Interviewer: The target is a NarL/FixJ family DNA-binding response regulator from Dokdonia.

Target sequence: MFTKIIIAEDHDTNHFGIEDALSTYNPIIEKVKYCDDALLKIRVSADNGHPYDLLITDLNFEEDHRQRTIVKGEGLILEARELLPNLKVIVYSVEKRIARIQKLYENYHIDAFVEKGRDASLHIRKAIETIIQGHSYCTPKTSQLLRSTDEINELEEKDILLLELLSRGVKQKYIAQQLNCSISSVEKQLNKLKVLFNASNPVHLISIAKDWGVI

Starting minibinder: GERRRVRRFFRTLFRRARRAFRRVARALLRDFSPEARRAARRELLDAIDRLIDAARRFFRTRADPRRYENGLRRVRRVLYSRADRFFEAFE

This is the structural model for those sequences.
Amino acid sequence: MFTKIIIAEDHDTNHFGIEDALSTYNPIIEKVKYCDDALLKIRVSADNGHPYDLLITDLNFEEDHRQRTIVKGEGLILEARELLPNLKVIVYSVEKRIARIQKLYENYHIDAFVEKGRDASLHIRKAIETIIQGHSYCTPKTSQLLRSTDEINELEEKDILLLELLSRGVKQKYIAQQLNCSISSVEKQLNKLKVLFNASNPVHLISIAKDWGVI
Amino acid sequence: GERRRVRRFFRTLFRRARRAFRRVARALLRDFSPEARRAARRELLDAIDRLIDAARRFFRTRADPRRYENGLRRVRRVLYSRADRFFEAFE
Repeated sequence: MFTKIIIAEDHDTNHFGIEDALSTYNPIIEKVKYCDDALLKIRVSADNGHPYDLLITDLNFEEDHRQRTIVKGEGLILEARELLPNLKVIVYSVEKRIARIQKLYENYHIDAFVEKGRDASLHIRKAIETIIQGHSYCTPKTSQLLRSTDEINELEEKDILLLELLSRGVKQKYIAQQLNCSISSVEKQLNKLKVLFNASNPVHLISIAKDWGVI
Repeated sequence: GERRRVRRFFRTLFRRARRAFRRVARALLRDFSPEARRAARRELLDAIDRLIDAARRFFRTRADPRRYENGLRRVRRVLYSRADRFFEAFE
């Protein structure tokens, strides 16, 4: 259960959904309007041994006339996690760009994304429950939309290089070395390419790619 | 050469397909009404059809068009299957 929560949100009206969701937990709640203020409080909490265990943050912040170095939630998340490696993060935002939301999970390892709106209190509660169980949370609608667009991949230069290496008989271990990634990443990339070209296996994928002149 | 031209064409094809899915997903985040879902399905399927038609036009003059037709038919099947799964989750 979360006991010390910091909320970074620059509009007071957006706090109602969050506070309603938290009303039954009775945590210590700190509210800040600016990323730099959030980071200062996080640093103090780390130094005094009473760290925050949850950050709830927006993605876009207005400039602070006093001092500012961070105006985006991604920057706050990165710096906060350096100070508190076990900090859980819920992004609470109006963001609609699928690519940005996807990167939050993949690159910034957020624990939940909750869209601002009428049902926010419900989804924040579900997010907290899911995170306490050790899992990340996304609403069913957003999860399906992210999953569906993630399954349609672009054909990138690295994909063509993978296909060329595979066609020469290079083993996946050495492909991973040449692409500067893990073997798991190569397997993931290969599976996505098999789906993209509707191939049954790697040999079939190579055959299709050669027939089309891609390699 | 021809290989580079083919590579560029397929990269563009798949990039446009992903953009069509992302555009529809973004629209549905803004408006999730039954009417919006029907319009999104129609828009996505039309975009897929246009992409396949463009691919056919690109490869019409190739010496062995049957290979490309089979490959394009497979891509078409995958894209339509994904579109169906995408909307099935909301029904």

Designer: All structures and outcomes here are computed predictions, not measurements.

Interviewer: What do the binder substitutions R11V and L29Q do in the first trial?

Designer: The pair ranks better and gives us a new parent sequence. On helix 1, V11 still rests against target L155 but gives up arginine's salt bridge to E157. Q29 meets target T142, whereas leucine only grazed I98. The binder also shifts its pose, so neither substitution can take the credit alone.

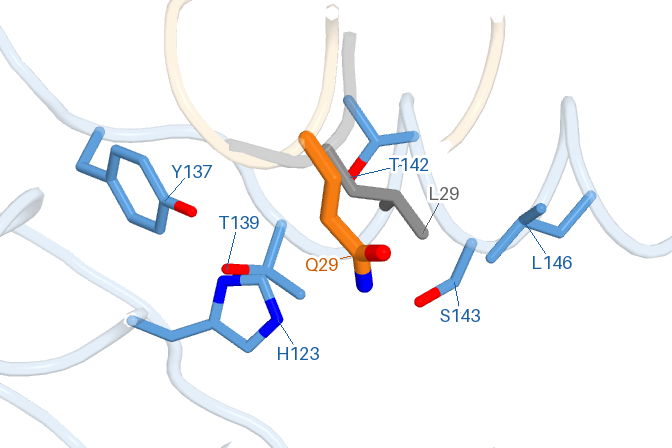
L29Q near target T142 and S143, with the old binder laid onto the new pose, the old side chain gray, the new one orange and target residues blue. Only one of the repeated predictions is pictured each time, with dashes for its possible hydrogen bonds; some don't hold up in repeat predictions, and the text doesn't count them.

Interviewer: What about R74H and V78I on helix 3?

Designer: They rank better, and both are kept. H74 stays against target I208 but loses the salt bridge to D211. Valine at 78 hardly reached the target, while the larger isoleucine settles against its F197 and W212. That hydrophobic contact may outweigh the lost charge pair, though the substitutions are not separated.

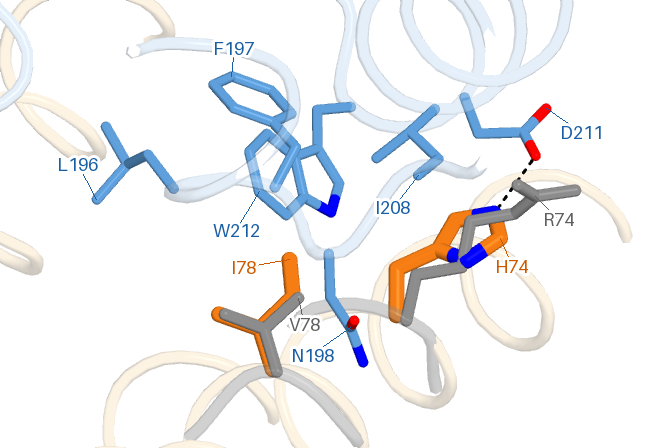
R74H and V78I among target F197, I208, D211 and W212, with the old binder laid onto the new pose.

Interviewer: How do R7K and D31N fare?

Designer: They rank worse than the parent sequence. K7 preserves the salt bridge to target E164 but loses a hydrogen bond to the V214 backbone. In the binder's loop, N31 holds target H135 but loses the bond to the S136 backbone. Each conservative swap removes a hydrogen bond, and either loss could matter.

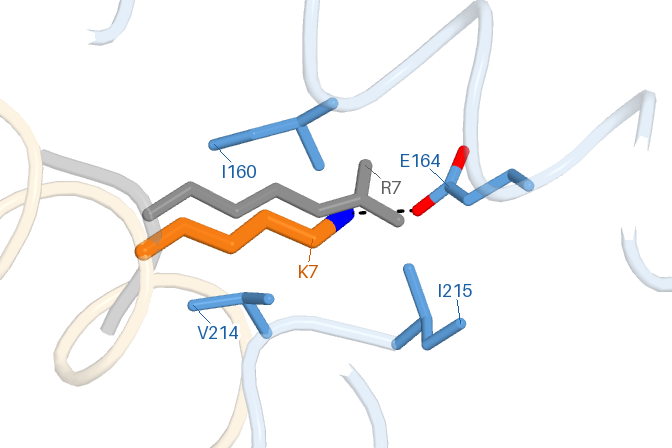
R7K beside target I160, E164 and V214.

Interviewer: And F10H with D31Q?

Designer: That trial ranks far worse. F10 lay against target W212 and V214, whereas the smaller, more polar histidine trades the W212 packing for a bond to its backbone. Q31 has no stable contact, and binder R7 lets go of target V214. Both the hydrophobic patch and the loop appear disturbed.

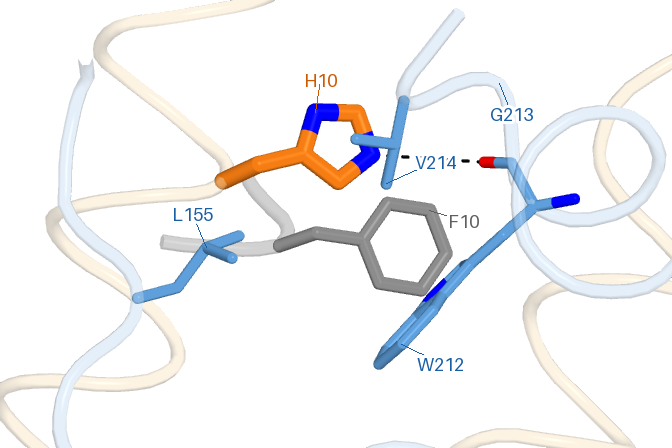
F10H beside target W212, G213 and V214.

Interviewer: What happens with R3Y and F90P?

Designer: The design ranks worse. Y3 keeps target I215 and adds G213. P90 touches target S143 in place of K141 and L145, and loses a backbone hydrogen bond to Q102. Proline may distort the end of helix 3, but the pose also moves and the binder's loop sheds contacts, so the cause is uncertain.

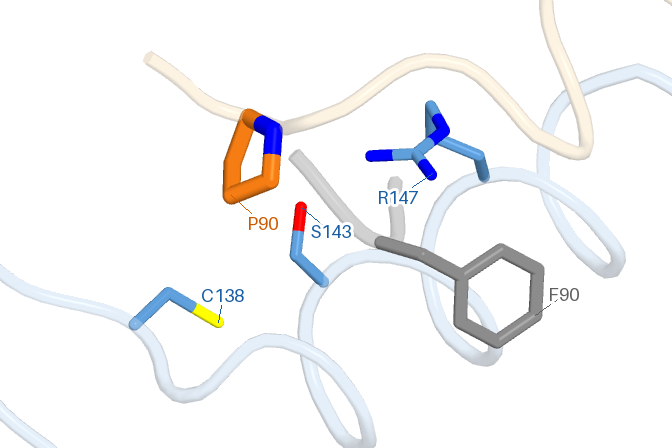
F90P near target C138, S143 and R147, with the old binder laid onto the new pose.

Interviewer: What comes of H74Y and E91L?

Designer: Together they rank far worse. Y74 adds target D211 and W212 to the I208 contact, while position 91 stays on the fringe. Binder S33 and R82 lose hydrogen bonds to target S136 and E151, but the contacts do not readily explain so large a drop.

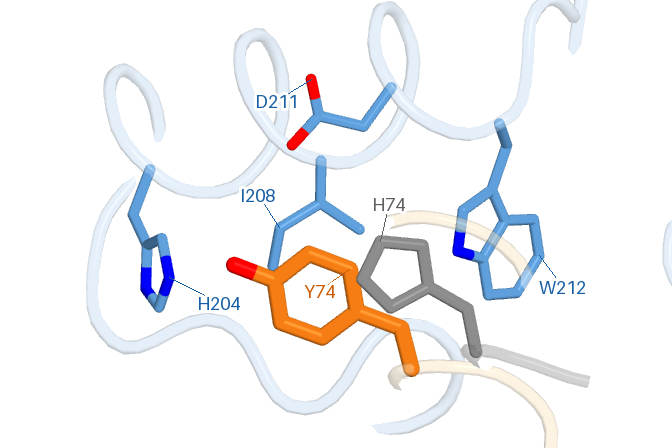
H74Y beside target I208, D211 and W212.

Interviewer: How about R85G and A89S?

Designer: This pair ranks worse. Position 85 has no lasting target contact either way. S89 keeps a backbone hydrogen bond to target K141 and adds one to Q102, but leaves Q144. Binder R82 also loses target E151 and I152. Glycine may loosen helix 3, a cost possible even away from the interface.

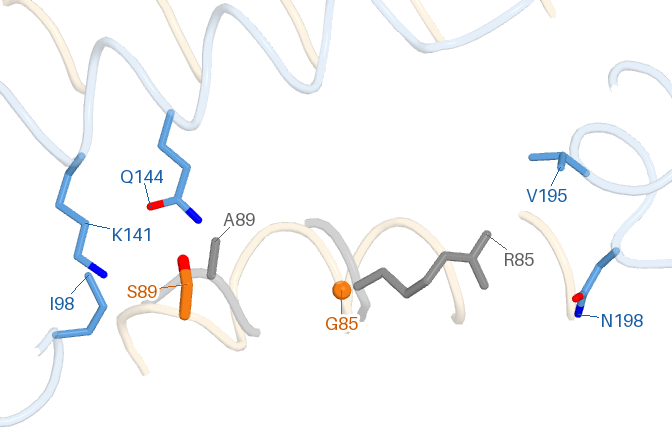
R85G and A89S with target K141, Q144 and N198.

Interviewer: What do F14M and F21M do on helix 1?

Designer: They rank worse. F14 touched target L155, L196 and W212, and methionine misses L196. M21 moves from target I152 to T149. Flexible methionines probably cover these hydrophobic surfaces less well than broad rings, though either position could be responsible.

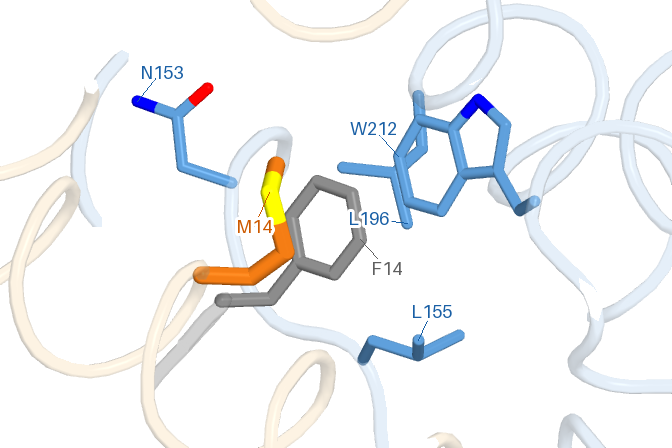
F14M among target L155, L196 and W212.

Interviewer: And F14Y, R18G and S33E together?

Designer: The result ranks far worse. Y14 retains the ring's contacts and adds a hydrogen bond to the target's L196 backbone. G18, however, loses the salt bridge to target D150 and most contact with I152 and E154, while E33 loses a backbone bond to target S136. The pose shifts too, so tyrosine cannot be judged alone.

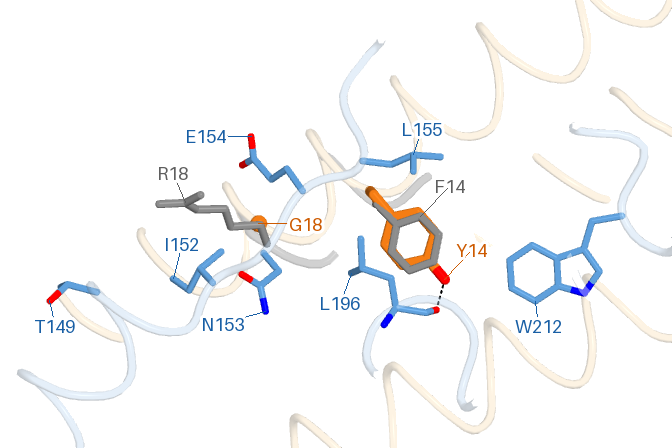
F14Y and R18G near target I152, E154, L196 and W212.

Interviewer: Where do R7Q, F10Y and R15I land?

Designer: They rank better, and all three enter the parent sequence. Q7 replaces the salt bridge to target E164 with a hydrogen bond and, unlike lysine, keeps the V214 backbone bond. Y10 still lies against target W212 and V214, and I15 against target E154. Binder R4 and R18 gain salt bridges to target E157 and E151. Those may help, but no single substitution is isolated.

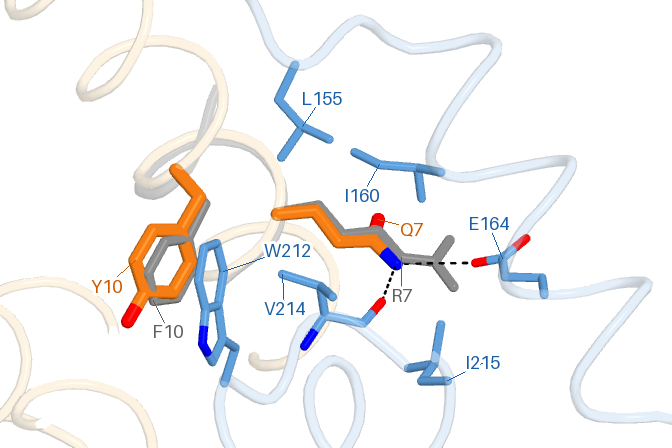
R7Q and F10Y beside target I160, E164, W212 and V214.

Interviewer: What about H74Q, R82Q and F90L?

Designer: That combination ranks worse. Q74 keeps a hydrogen bond to target W212 but loses I208 and the bond to the F197 backbone. Q82 no longer bonds to the target's E151 backbone, and L90 exchanges target Q102 and L146 for L145. Helix 3 seems to lose support at several points.

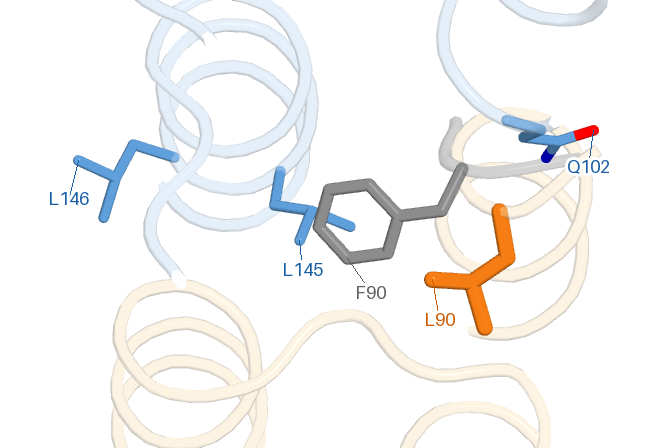
F90L near target Q102, L145 and L146.

Interviewer: How do Y10R, H74K and F86R compare?

Designer: They rank far worse. The parent sequence has Y10 and H74 at target W212, and F86 at target D150. Replacing three rings with flexible, positively charged chains may undo that fit, but the variant's placement is too uncertain to read new contacts from it.

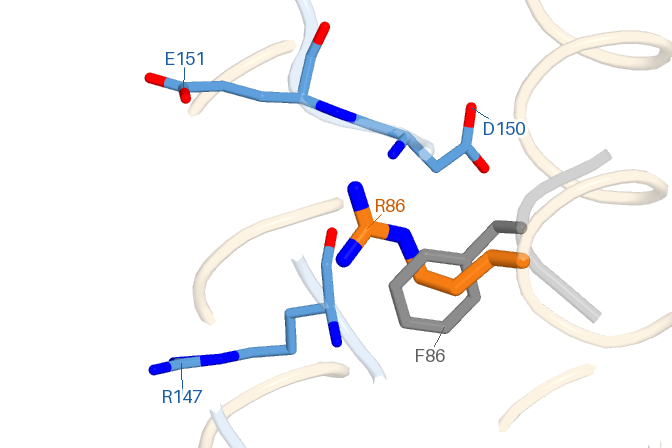
F86R near target R147, D150 and E151, with the variant laid onto the earlier design's pose.

Interviewer: And R18K with P34R?

Designer: They rank about level, so the parent sequence stays. K18 loses the salt bridge to target E151 but keeps E154 and bonds to the D150 backbone. On helix 2, R34 gives up proline's contact with target E106. A new salt bridge from binder R22 to target D150 may compensate.

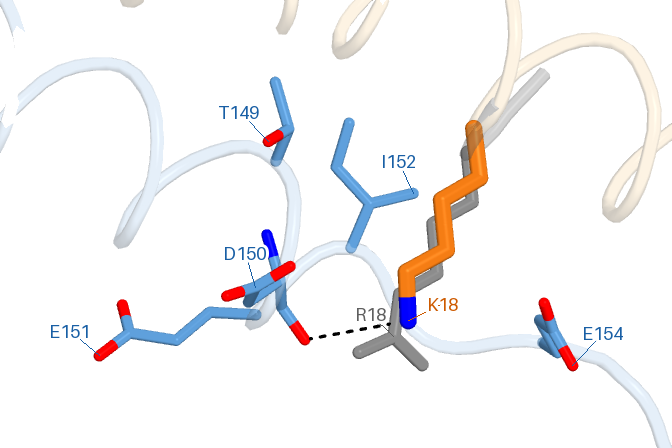
R18K beside target D150, E151 and E154.

Interviewer: What follows from Q29N, F32S and F90Q?

Designer: The ranking is essentially unchanged, and none is kept. N29 moves from target S143 to A99. F32 touched target Q102, Y105, C138 and L146, and F90 shared Q102 and L146, yet neither replacement holds a contact. The contacts leave this tolerance unexplained, and the patch may contribute less than it appears to.

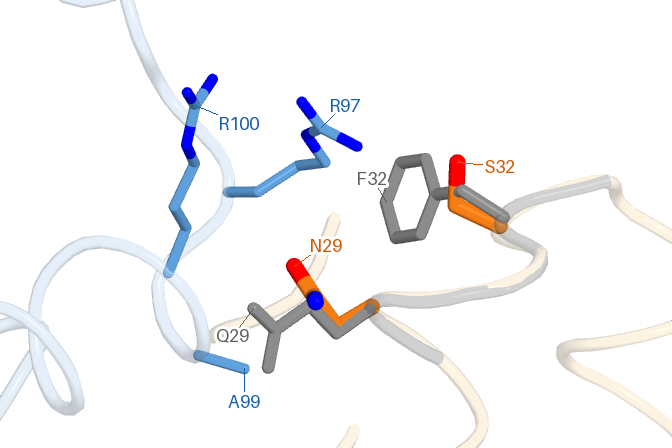
Q29N and F32S near target R97, A99 and R100, with the old binder laid onto the new pose.

Interviewer: How does the design fare with Y10N and E91D?

Designer: It ranks far worse. N10 still touches target W212 and V214 and even hydrogen bonds to W212. D91 loses only a glancing contact with target Q102. The missing ring at 10 is the likelier cause, suggesting that hydrogen bonds do not replace its broad surface.

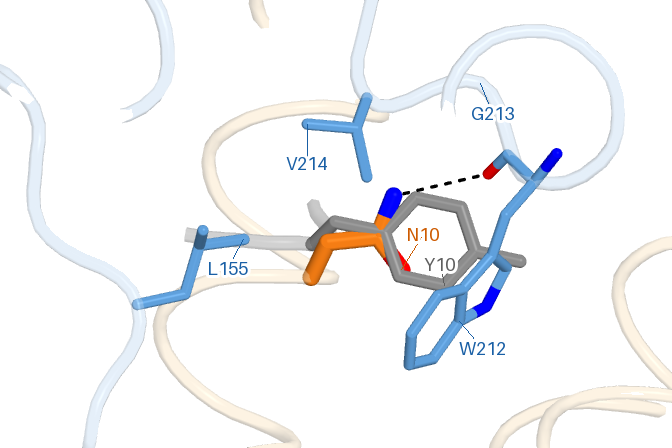
Y10N beside target L155, W212 and V214.

Interviewer: And with Y10M and R82Q?

Designer: It again ranks far worse. M10 keeps target W212 but loses V214, and Q82 keeps target I152 but loses the E151 backbone bond. The pose shifts, and binder F14 comes off target W212. Both substitutions may contribute.

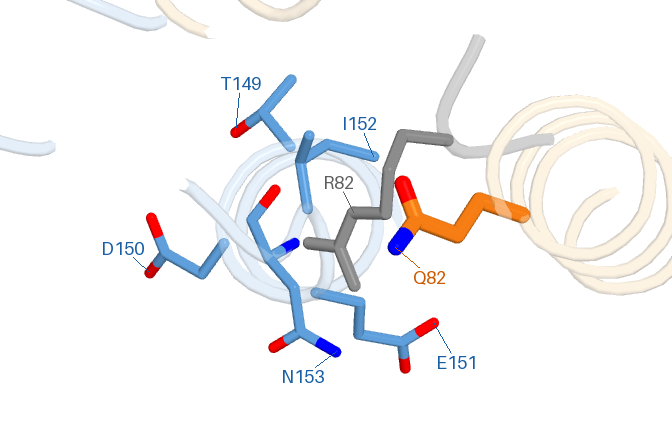
R82Q beside target E151 and I152.

Interviewer: What about R18N and R67D?

Designer: These rank far worse. N18 hydrogen bonds to target E154 but loses the salt bridge to E151. Position 67 only skims the target before and after, with aspartate near its D211, and binder Y68 leaves target G213. Removing positive charge and adding negative charge near acidic residues plausibly hurts.

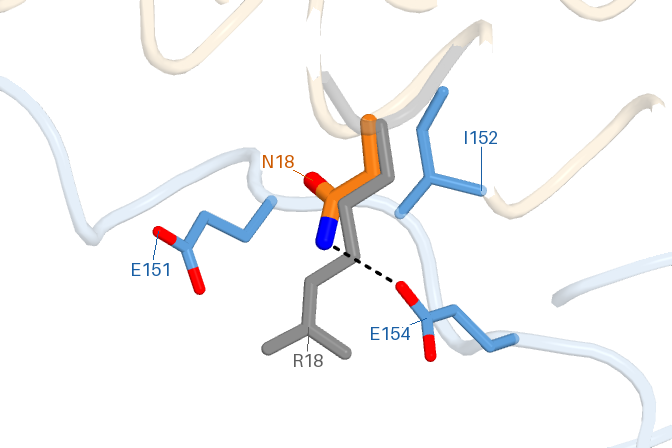
R18N beside target E151, I152 and E154.

Interviewer: What do V11I and F90L give?

Designer: They rank on a par with the parent sequence and are not kept. I11 retains target L155 and adds E157. L90 keeps the backbone bond to target Q102 while its side chain moves to K141 and L145. This suggests that H74Q and R82Q mattered more in the earlier trial containing F90L.

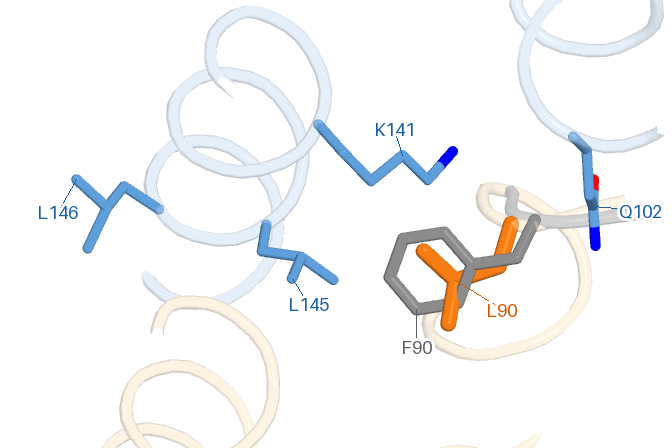
F90L among target Q102, K141, L145 and L146.

Interviewer: Which design is best overall?

Designer: The one carrying R7Q, F10Y, R11V, R15I, L29Q, R74H and V78I. It ranks far better than the start, and its interface is predicted with confidence.

Final sequence: GERRRVQRFYVTLFIRARRAFRRVARALQRDFSPEARRAARRELLDAIDRLIDAARRFFRTRADPRRYENGLRHVRRILYSRADRFFEAFE

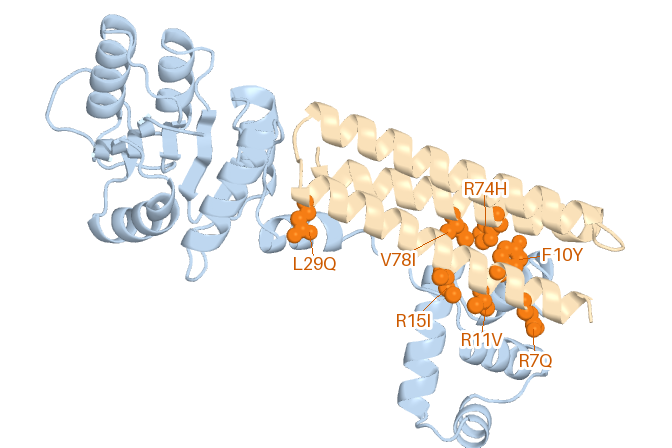
The final complex, with the target pale blue, the binder pale orange and side chains that differ from the start as orange spheres.

Interviewer: What does this target want from a binder?

Designer: The predictions favor covering the target's hydrophobic L155, L196, F197, W212 and V214 with helices 1 and 3. On the binder, that means phenylalanine or tyrosine at 10, phenylalanine at 14, and histidine at 74 paired with isoleucine at 78. Valine or isoleucine suits 11.

Around that core, they favor side chains that reach the target's backbone, such as glutamine or arginine at binder position 7 and arginine at 82, plus a positive charge at 18 facing the target's acidic D150 to E154 loop. Binder positions 29, 32 and 90 seem more forgiving.

They disfavor replacing the six-membered ring at 10, putting glycine or proline into the helices, and stripping positive charge from position 18. Because substitutions always come in groups here, each preference for a single position remains an inference.